The site on this BrnT family toxin from Microcystis posed a problem of mixed chemistry. Helices rich in arginine, lysine and glutamate lay beside a few hydrophobic side chains and a largely polar loop, so a binder had to cover nonpolar surface while accommodating charges of both signs.

Target sequence: MKYEWDQDKSDANLEKHGLSFEDAPLVFGGKCVTFEDSRFVYGEIRYITLGKLKGRVVLIVHTPRSNKTRIISMRKANNREQKIYQKRLEEN

Starting nanobody (VHH): QVQLVESGGGLVQPGRSLRLSCAASGYDIEIHTSAWYRQAPGKQRELVASINPLDNTNYADSVKGRFTISRDNGKNTVYLQMNSLKPEDTAVYYCNVGYGKYWGQGTQVTVSS

Predicted starting complex, target first:
Amino acid sequence: MKYEWDQDKSDANLEKHGLSFEDAPLVFGGKCVTFEDSRFVYGEIRYITLGKLKGRVVLIVHTPRSNKTRIISMRKANNREQKIYQKRLEEN
Amino acid sequence: QVQLVESGGGLVQPGRSLRLSCAASGYDIEIHTSAWYRQAPGKQRELVASINPLDNTNYADSVKGRFTISRDNGKNTVYLQMNSLKPEDTAVYYCNVGYGKYWGQGTQVTVSS
């Protein structure tokens, strides 16, 4: 899987959330829980993925582009999102 | 082992309201996306509304502003509040969880004078 992003947005995301999009491949390389992001109608399908980065659950917004995954945003998961992630992993 | 039981369908006059319920057992709707679909005679099953575990909702254009999907995690139940019903809303309504994985038996909604 190949990844892409707007570098200015990655830099802003690092400033705002302490997370660089450069770390998204590490999150996708582990166990993930993914939902469709129905809050946005932008002429493209967007997804929300919960996964781990360096021991913390993070949330990544992304969209498919041809043969790549475009990273839109990354942030730390809140308590409810962390619980959803853990419960989904325990279901298996 | 997973069961979805819809209820709340019926025959109503245009302009009236119905509330559909889908009680799930054997599957935790708090951590999975739930949806309502409908199928009218001779038509394809279509998405009406969905709600994911983060409470993001989506609605078909034909029902926006009239229908509301909601969830009660304590009762493991998803709802569809249907207001201002029209004859075009006549269909069998199906509860779905897990992005098509599990389906209820359906409940008939008929809107007619």
């Amino acid at each position: 899987m190949k990844y892409e992003w707007d570098q200015d947005k990655s830099d802003a995301n690092l400033e705002k959330h302490g997370l660089s999009f450069e770390d998204a491949p590490l999150v996708f390389g582990g166990k993930c829980v993914t939902f469709e992001d129905s809050r946005f109608v932008y002429g493209e399908i967007r997804y929300i993925t919960l996964g781990k980065l360096k021991g913390r659950v993070v949330l990544i917004v992304h969209t498919p582009r041809s043969n790549k995954t475009r990273i839109i945003s990354m942030r730390k998961a809140n308590n409810r999102e962390q619980k959803i992630y853990q419960k989904r992993l325990e279901e298996n | 082992q997973v069961q979805l039981v819809e209820s709340g369908g019926g025959l109503v006059q245009p302009g009236r309201s119905l509330r559909l319920s889908c009680a799930a057992s054997g599957y935790d709707i708090e951590i999975h996306t739930s949806a309502w679909y409908r199928q009218a005679p001779g038509k394809q099953r279509e998405l009406v509304a969905s709600i994911n575990p983060l409470d993001n909702t989506n609605y078909a254009d034909s029902v926006k502003g009239r229908f509301t999907i909601s969830r009660d995690n304590g009762k493991n139940t998803v709802y569809l509040q249907m207001n201002s019903l029209k004859p075009e809303d006549t269909a069998v309504y199906y509860c779905n969880v897990g992005y098509g994985k599990y389906w209820g038996q359906g409940t008939q909604v008929t809107v007619s004078s």

All structures were modelled, and every effect on binding described here came from computation rather than experiment. Numbering runs sequentially along each chain, not by an antibody scheme. Substitutions were always in the binder, and each candidate was built on and compared with the reference, the best design up to that point.

## Candidate 1

E30K+H32K+N56R in the binder: likely a far poorer binder than the reference. In CDR1, E30 had formed a salt bridge with target K87, and H32 had met target R88 and E91; in CDR2, N56 had rested against target R39. The candidate could not be placed reliably. Added positive charge near basic residues was a plausible cause, though no single substitution could be blamed.

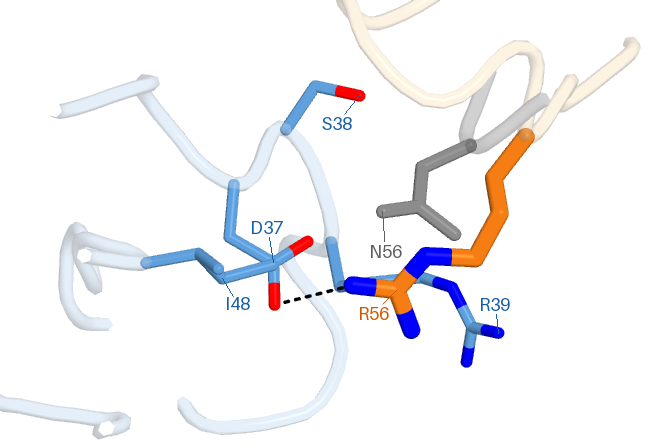
N56R near target D37, S38, R39 and I48, with the old side chain gray, the new one orange and target residues blue. Only one of the repeated predictions is pictured each time, with dashes for its possible hydrogen bonds; the description keeps to bonds found in a majority of the models.

## Candidate 2

Scored D28N. Predicted verdict: neutral. This CDR1 residue grazed target K87 as aspartate and target E91 as asparagine, suggesting that its charge mattered little at the rim.

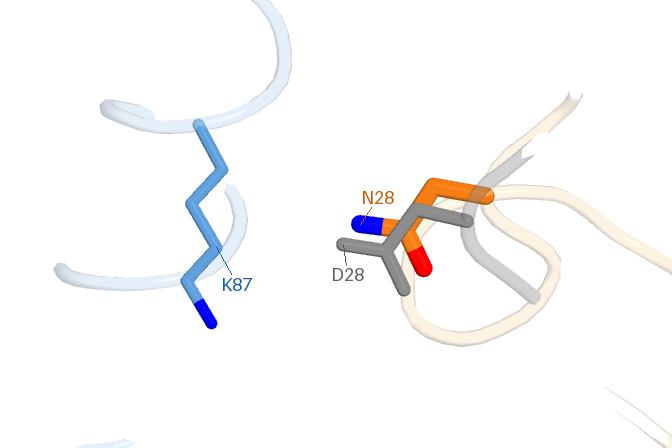
D28N near target K87.

## Candidate 3

With T57D, the modelled association seemed to hold. A slight CDR2 contact with target S38 became a hydrogen bond through the binder's backbone, too little to displace the reference.

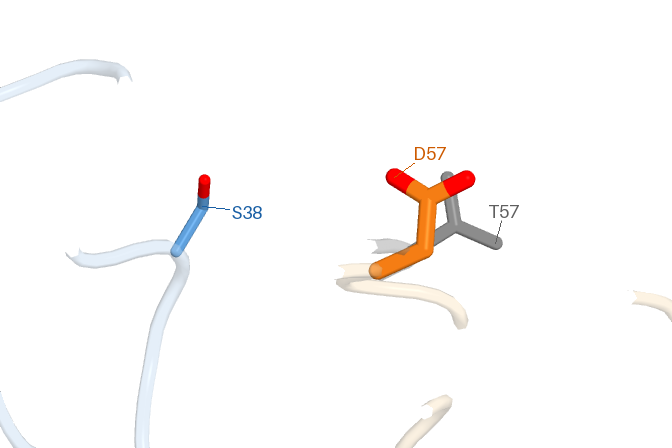
T57D near target S38.

## Candidate 4

L54K was predicted to bind far more weakly than the reference. The CDR2 leucine had lain against target I48, whereas the lysine variant found no dependable placement. Burying a charge against hydrophobic surface was probably costly.

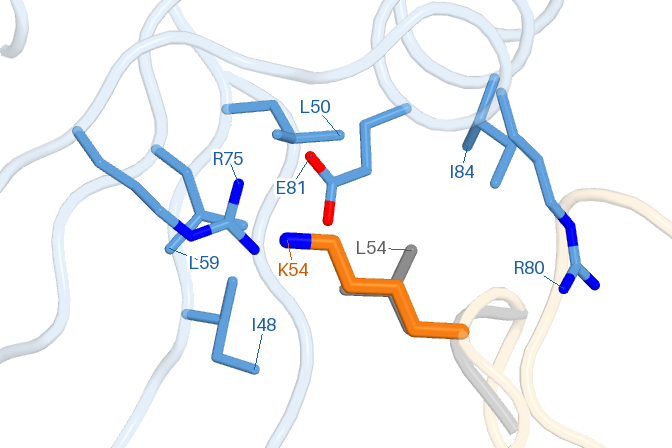
L54K laid onto the reference pose, near target I48, L50, L59 and I84.

## Candidate 5

Scored I31Y+N56H+Y99S. Predicted verdict: gain. In CDR1, Y31 kept the isoleucine's contacts with target I84, K87 and R88 and also reached K83. H56 traded contact with target R39 for a hydrogen bond to D37, while CDR3 position 99 gave up its bond to the target E36 backbone.

Elsewhere, binder L54 moved from target I48 to F35 and I84, binder N58 reached target F40, and the E30 salt bridge disappeared. Credit could not be divided from this comparison, and all three substitutions entered the reference.

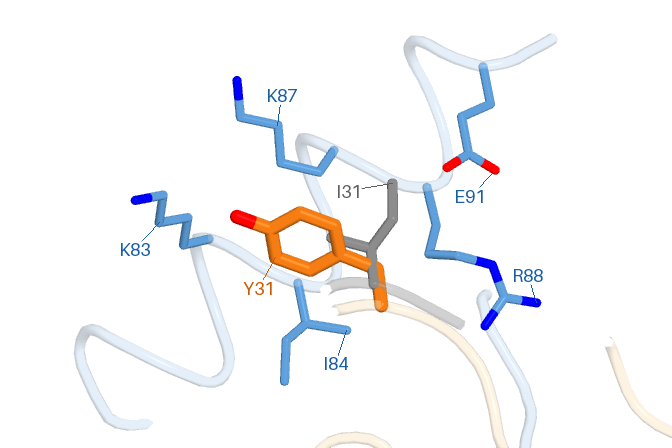
I31Y near target K83, I84, K87, R88 and E91.

## Candidate 6

With N58M, the computed association seemed unchanged. Methionine at this CDR2 position kept contact with target S38 but lost F40, so a longer, nonpolar side chain apparently offered nothing extra. N58 stayed.

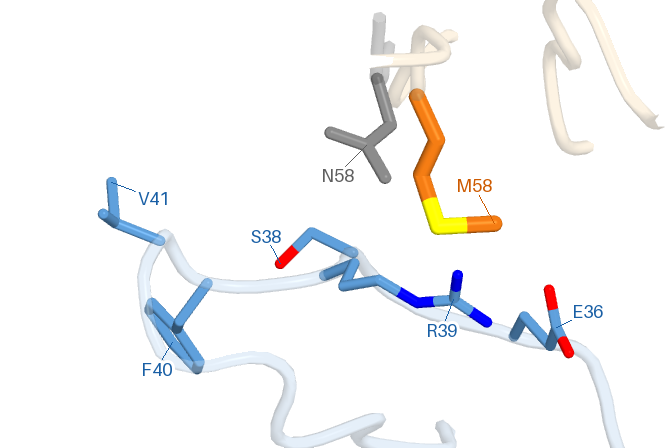
N58M near target S38, R39 and F40.

## Candidate 7

H32Q in the binder: likely a poorer binder than the reference. Glutamine preserved the hydrogen bond to target E91 but not the ring's packing against R88 and E91. Binder Y31 also lost its hold on R88, and new contacts between binder Y27 and target E91 did not compensate. The flat ring appeared to matter beyond its hydrogen bond.

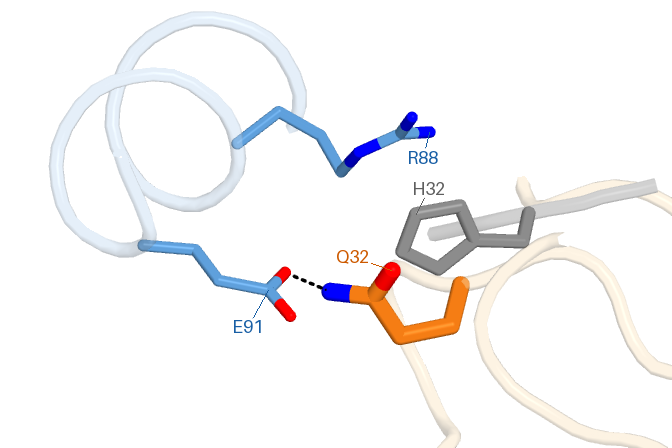
H32Q near target R88 and E91.

## Candidate 8

Scored P53W+H56Y+T57E. Predicted verdict: a large loss. In CDR2, P53 had nestled against target F35 and I84, H56 had bonded to target D37, and T57 had brushed target R39. No credible complex emerged. Tryptophan may have crowded the proline's niche, but its effect was not separable from the others.

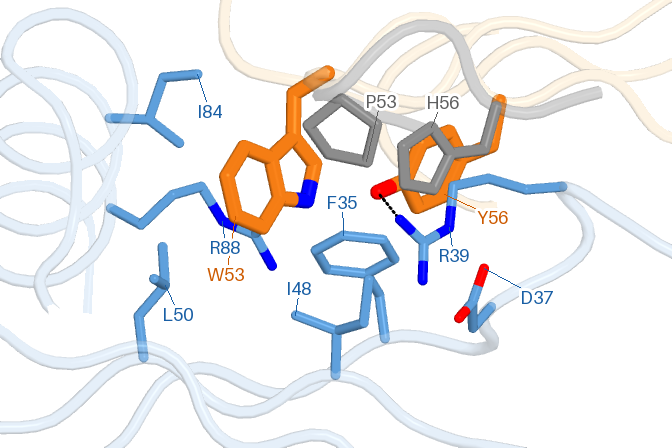
P53W and H56Y near target F35, D37, R39 and I84.

## Candidate 9

With Y31E, the predicted association deteriorated sharply. Tyrosine had covered target I84 and lain along K83, K87 and R88; with glutamate, the binder's position became uncertain. Despite its basic residues, this patch seemed to need nonpolar coverage more than an opposite charge.

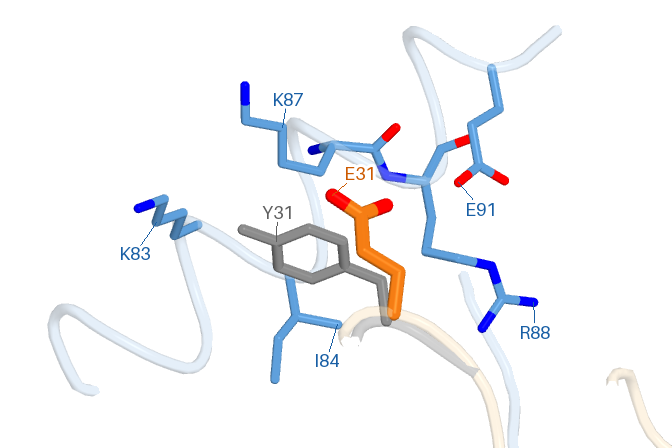
Y31E laid onto the reference pose, near target K83, I84, K87 and R88.

## Candidate 10

H56N, a return to the starting residue, was expected to bind less well than the reference. The hydrogen bond to target D37 gave way to glancing contacts, and binder L54 slipped from target F35 toward I48. This suggested that histidine had contributed to the gain in candidate 5.

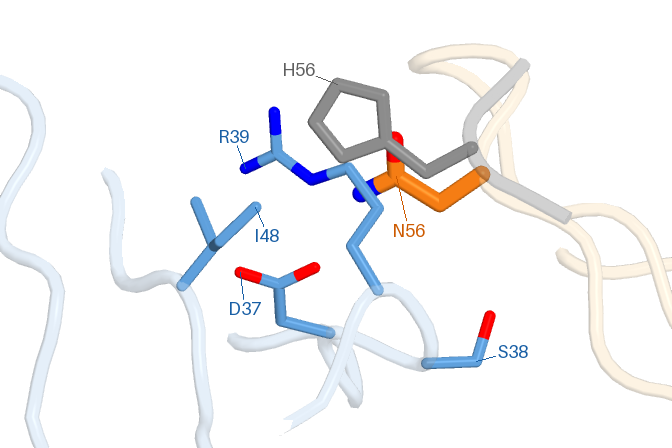
H56N near target D37, S38, R39 and I48.

## Candidate 11

Scored S50L+P53S+Y59L, all in CDR2. Predicted verdict: a large loss. Position 50 exchanged a faint contact with target S38 for one with E36, S53 retained the proline's contacts, and position 59 stayed disengaged. The clearest change was indirect: binder L54 lost target F35, E81 and I84. Removing proline may have loosened the loop, although it was not tested alone here.

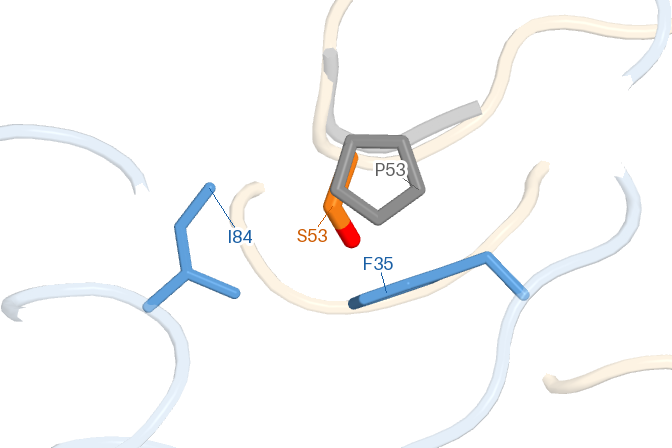
P53S near target F35 and I84.

## Candidate 12

With E30Q, the modelled association seemed to improve. Glutamate had only skimmed target R80, whereas Q30 hydrogen-bonded to it through both side chain and backbone. Binder N58 gained a bond to the target R39 backbone, and Y31 lost target K83. A well-placed amide apparently served better than an unpaired charge, and Q30 joined the reference.

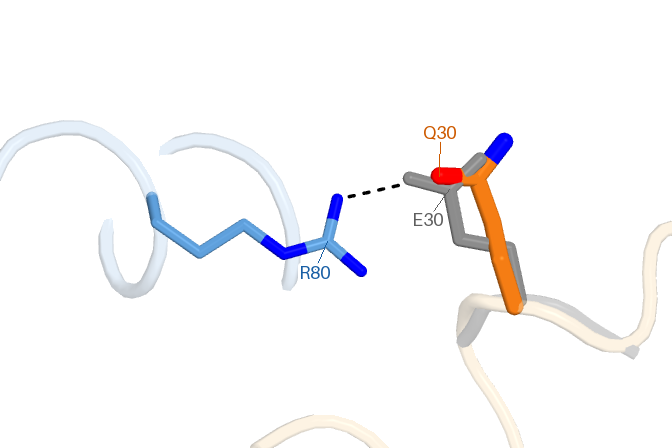
E30Q near target R80.

## Candidate 13

L54K, tried on the updated reference: likely a far poorer binder. Leucine now sat against target F35, E81 and I84, and lysine again left the binding mode unresolved. Even the nearby target E81 did not appear to offset the loss of hydrophobic packing.

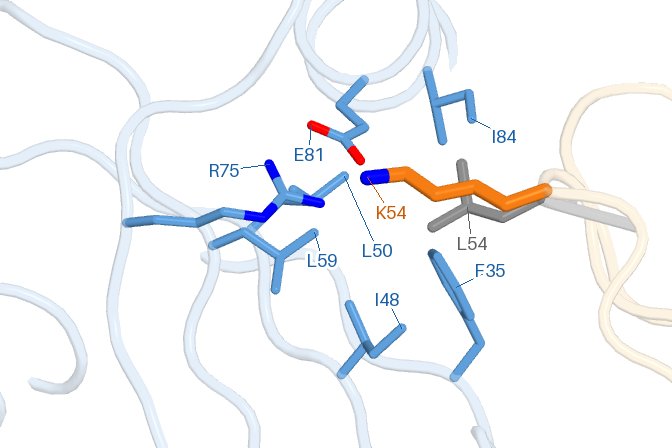
L54K laid onto the reference pose, near target F35, I48, E81 and I84.

## Candidate 14

Scored H56R. Predicted verdict: loss. Arginine formed a salt bridge with target D37 and leaned on I48, but binder L54 shifted from target E81 and I84 toward I48. Since asparagine had also disturbed L54, histidine may have been best at engaging D37 while leaving the leucine seated.

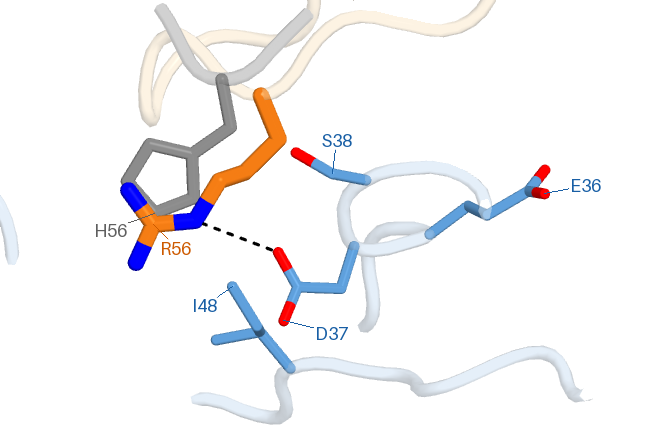
H56R near target E36, D37, S38 and I48.

## Candidate 15

With P53H, the computed association seemed to deteriorate severely. Proline had fitted against target F35 and I84, and histidine yielded no trustworthy arrangement. As a lone substitution, it supported the inference that this position needed proline's compact shape or backbone restraint.

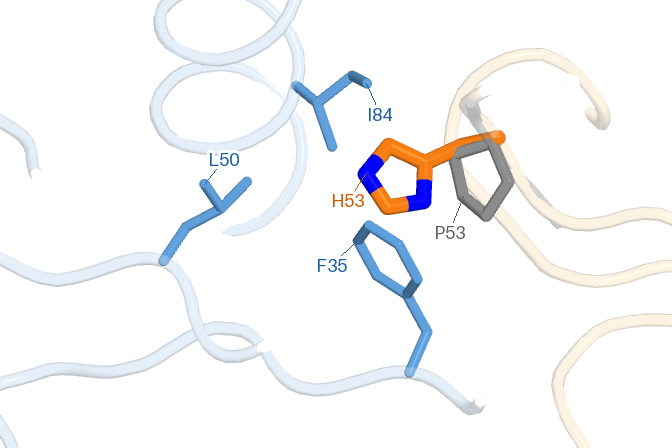
P53H laid onto the reference pose, near target F35, L50 and I84.

## Candidate 16

P53Q+N58L+Y59L in the binder: predicted to bind far less well than the reference. Q53 still met target F35 and I84, and its backbone bonded to R80. L58 abandoned target S38, R39 and F40 for V41, and position 59 lost a marginal contact with F40. Either the missing proline or the lost loop contacts could have been responsible.

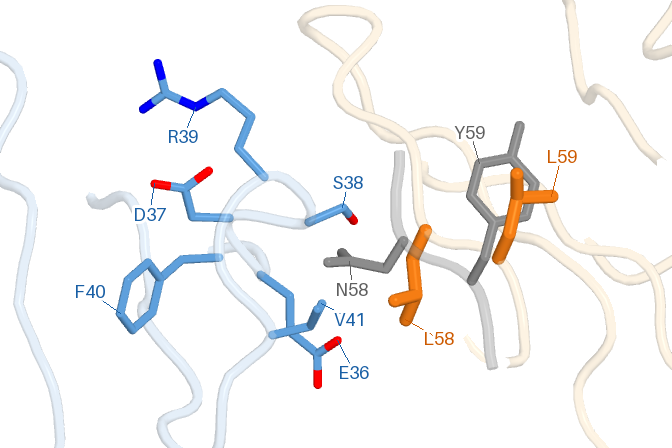
N58L and Y59L near target S38, R39, F40 and V41.

## Candidate 17

Scored N58G. Predicted verdict: gain. The asparagine's contacts with target S38, R39 and F40 were replaced by a hydrogen bond between the G58 and target S38 backbones, and the binder repositioned. Binder T33 bonded to target E36, S50 bonded to target S38, and D55 formed a salt bridge with target R80 as Q30 released it. Removing the side chain probably let the backbones approach more closely. G58 was carried forward.

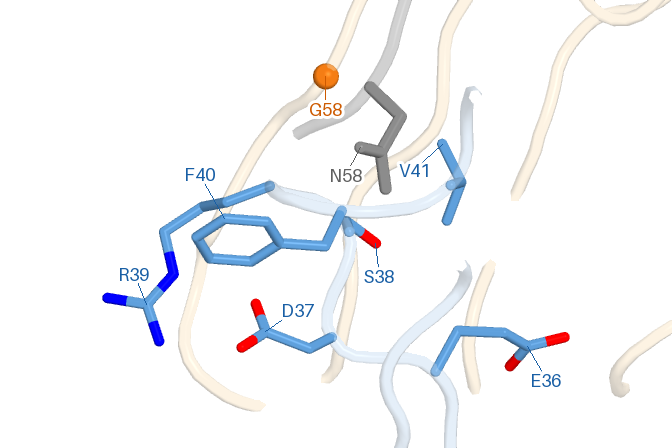
N58G near target E36, S38, R39 and F40.

## Candidate 18

With Y59L, the predicted association held. Tyrosine had grazed target Y42 and leucine grazed V41, so Y59 stayed. This tolerance hinted that Y59L had not driven the losses in candidates 11 and 16, although their backgrounds differed.

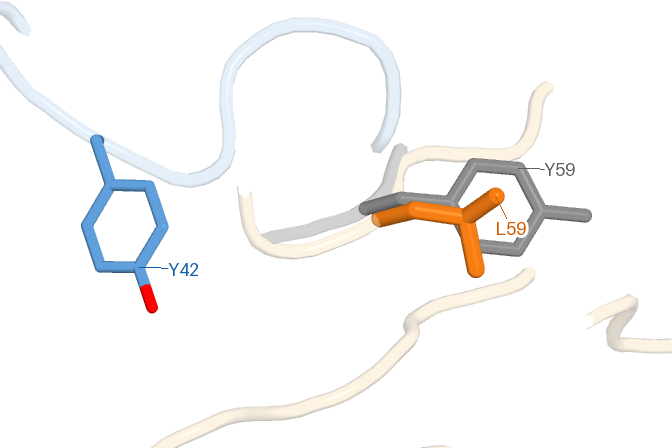
Y59L near target Y42.

## The final design

Candidate 17 was the best overall and was predicted to bind far better than the start, with a confidently modelled interface. It carried E30Q+I31Y+N56H+N58G+Y99S.

Final sequence: QVQLVESGGGLVQPGRSLRLSCAASGYDIQYHTSAWYRQAPGKQRELVASINPLDHTGYADSVKGRFTISRDNGKNTVYLQMNSLKPEDTAVYYCNVGSGKYWGQGTQVTVSS

In this pose, binder H56 rested against target R39, S99 hydrogen-bonded to target E36, and framework residues L47 and A60 engaged target Y42.

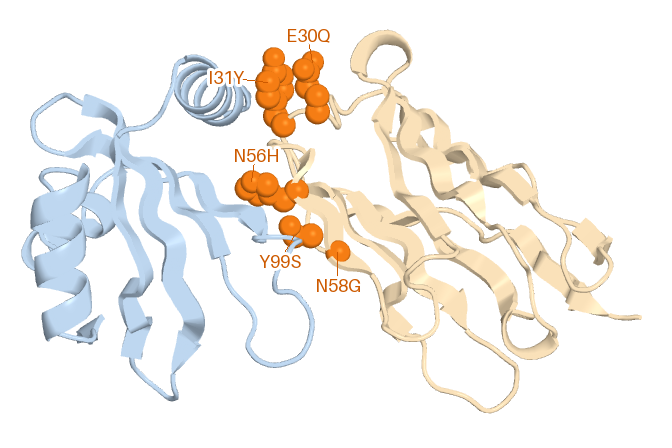
The whole final complex, with the target pale blue, the binder pale orange and side chains that differ from the start as orange spheres.

## What the target wants

The predictions favored a compact hydrophobic core, with binder P53 and L54 against target F35 and I84. Along the target helix, they favored a large uncharged side chain at binder 31 over I84, K87 and R88, and histidine at 32 against R88 and E91. At the target loop, they preferred histidine at binder 56 and glycine at 58, with polar T33, S50 and N52 bonding to target E36 and S38. Binder D55 paired with target R80, and glutamine outperformed glutamate at 30, though before the pose shifted.

Binder positions 28, 57 and 59 tolerated the single substitutions tried. The predictions argued against replacing P53, placing lysine at 54 or glutamate at 31, and pursuing a salt bridge at the expense of the hydrophobic core.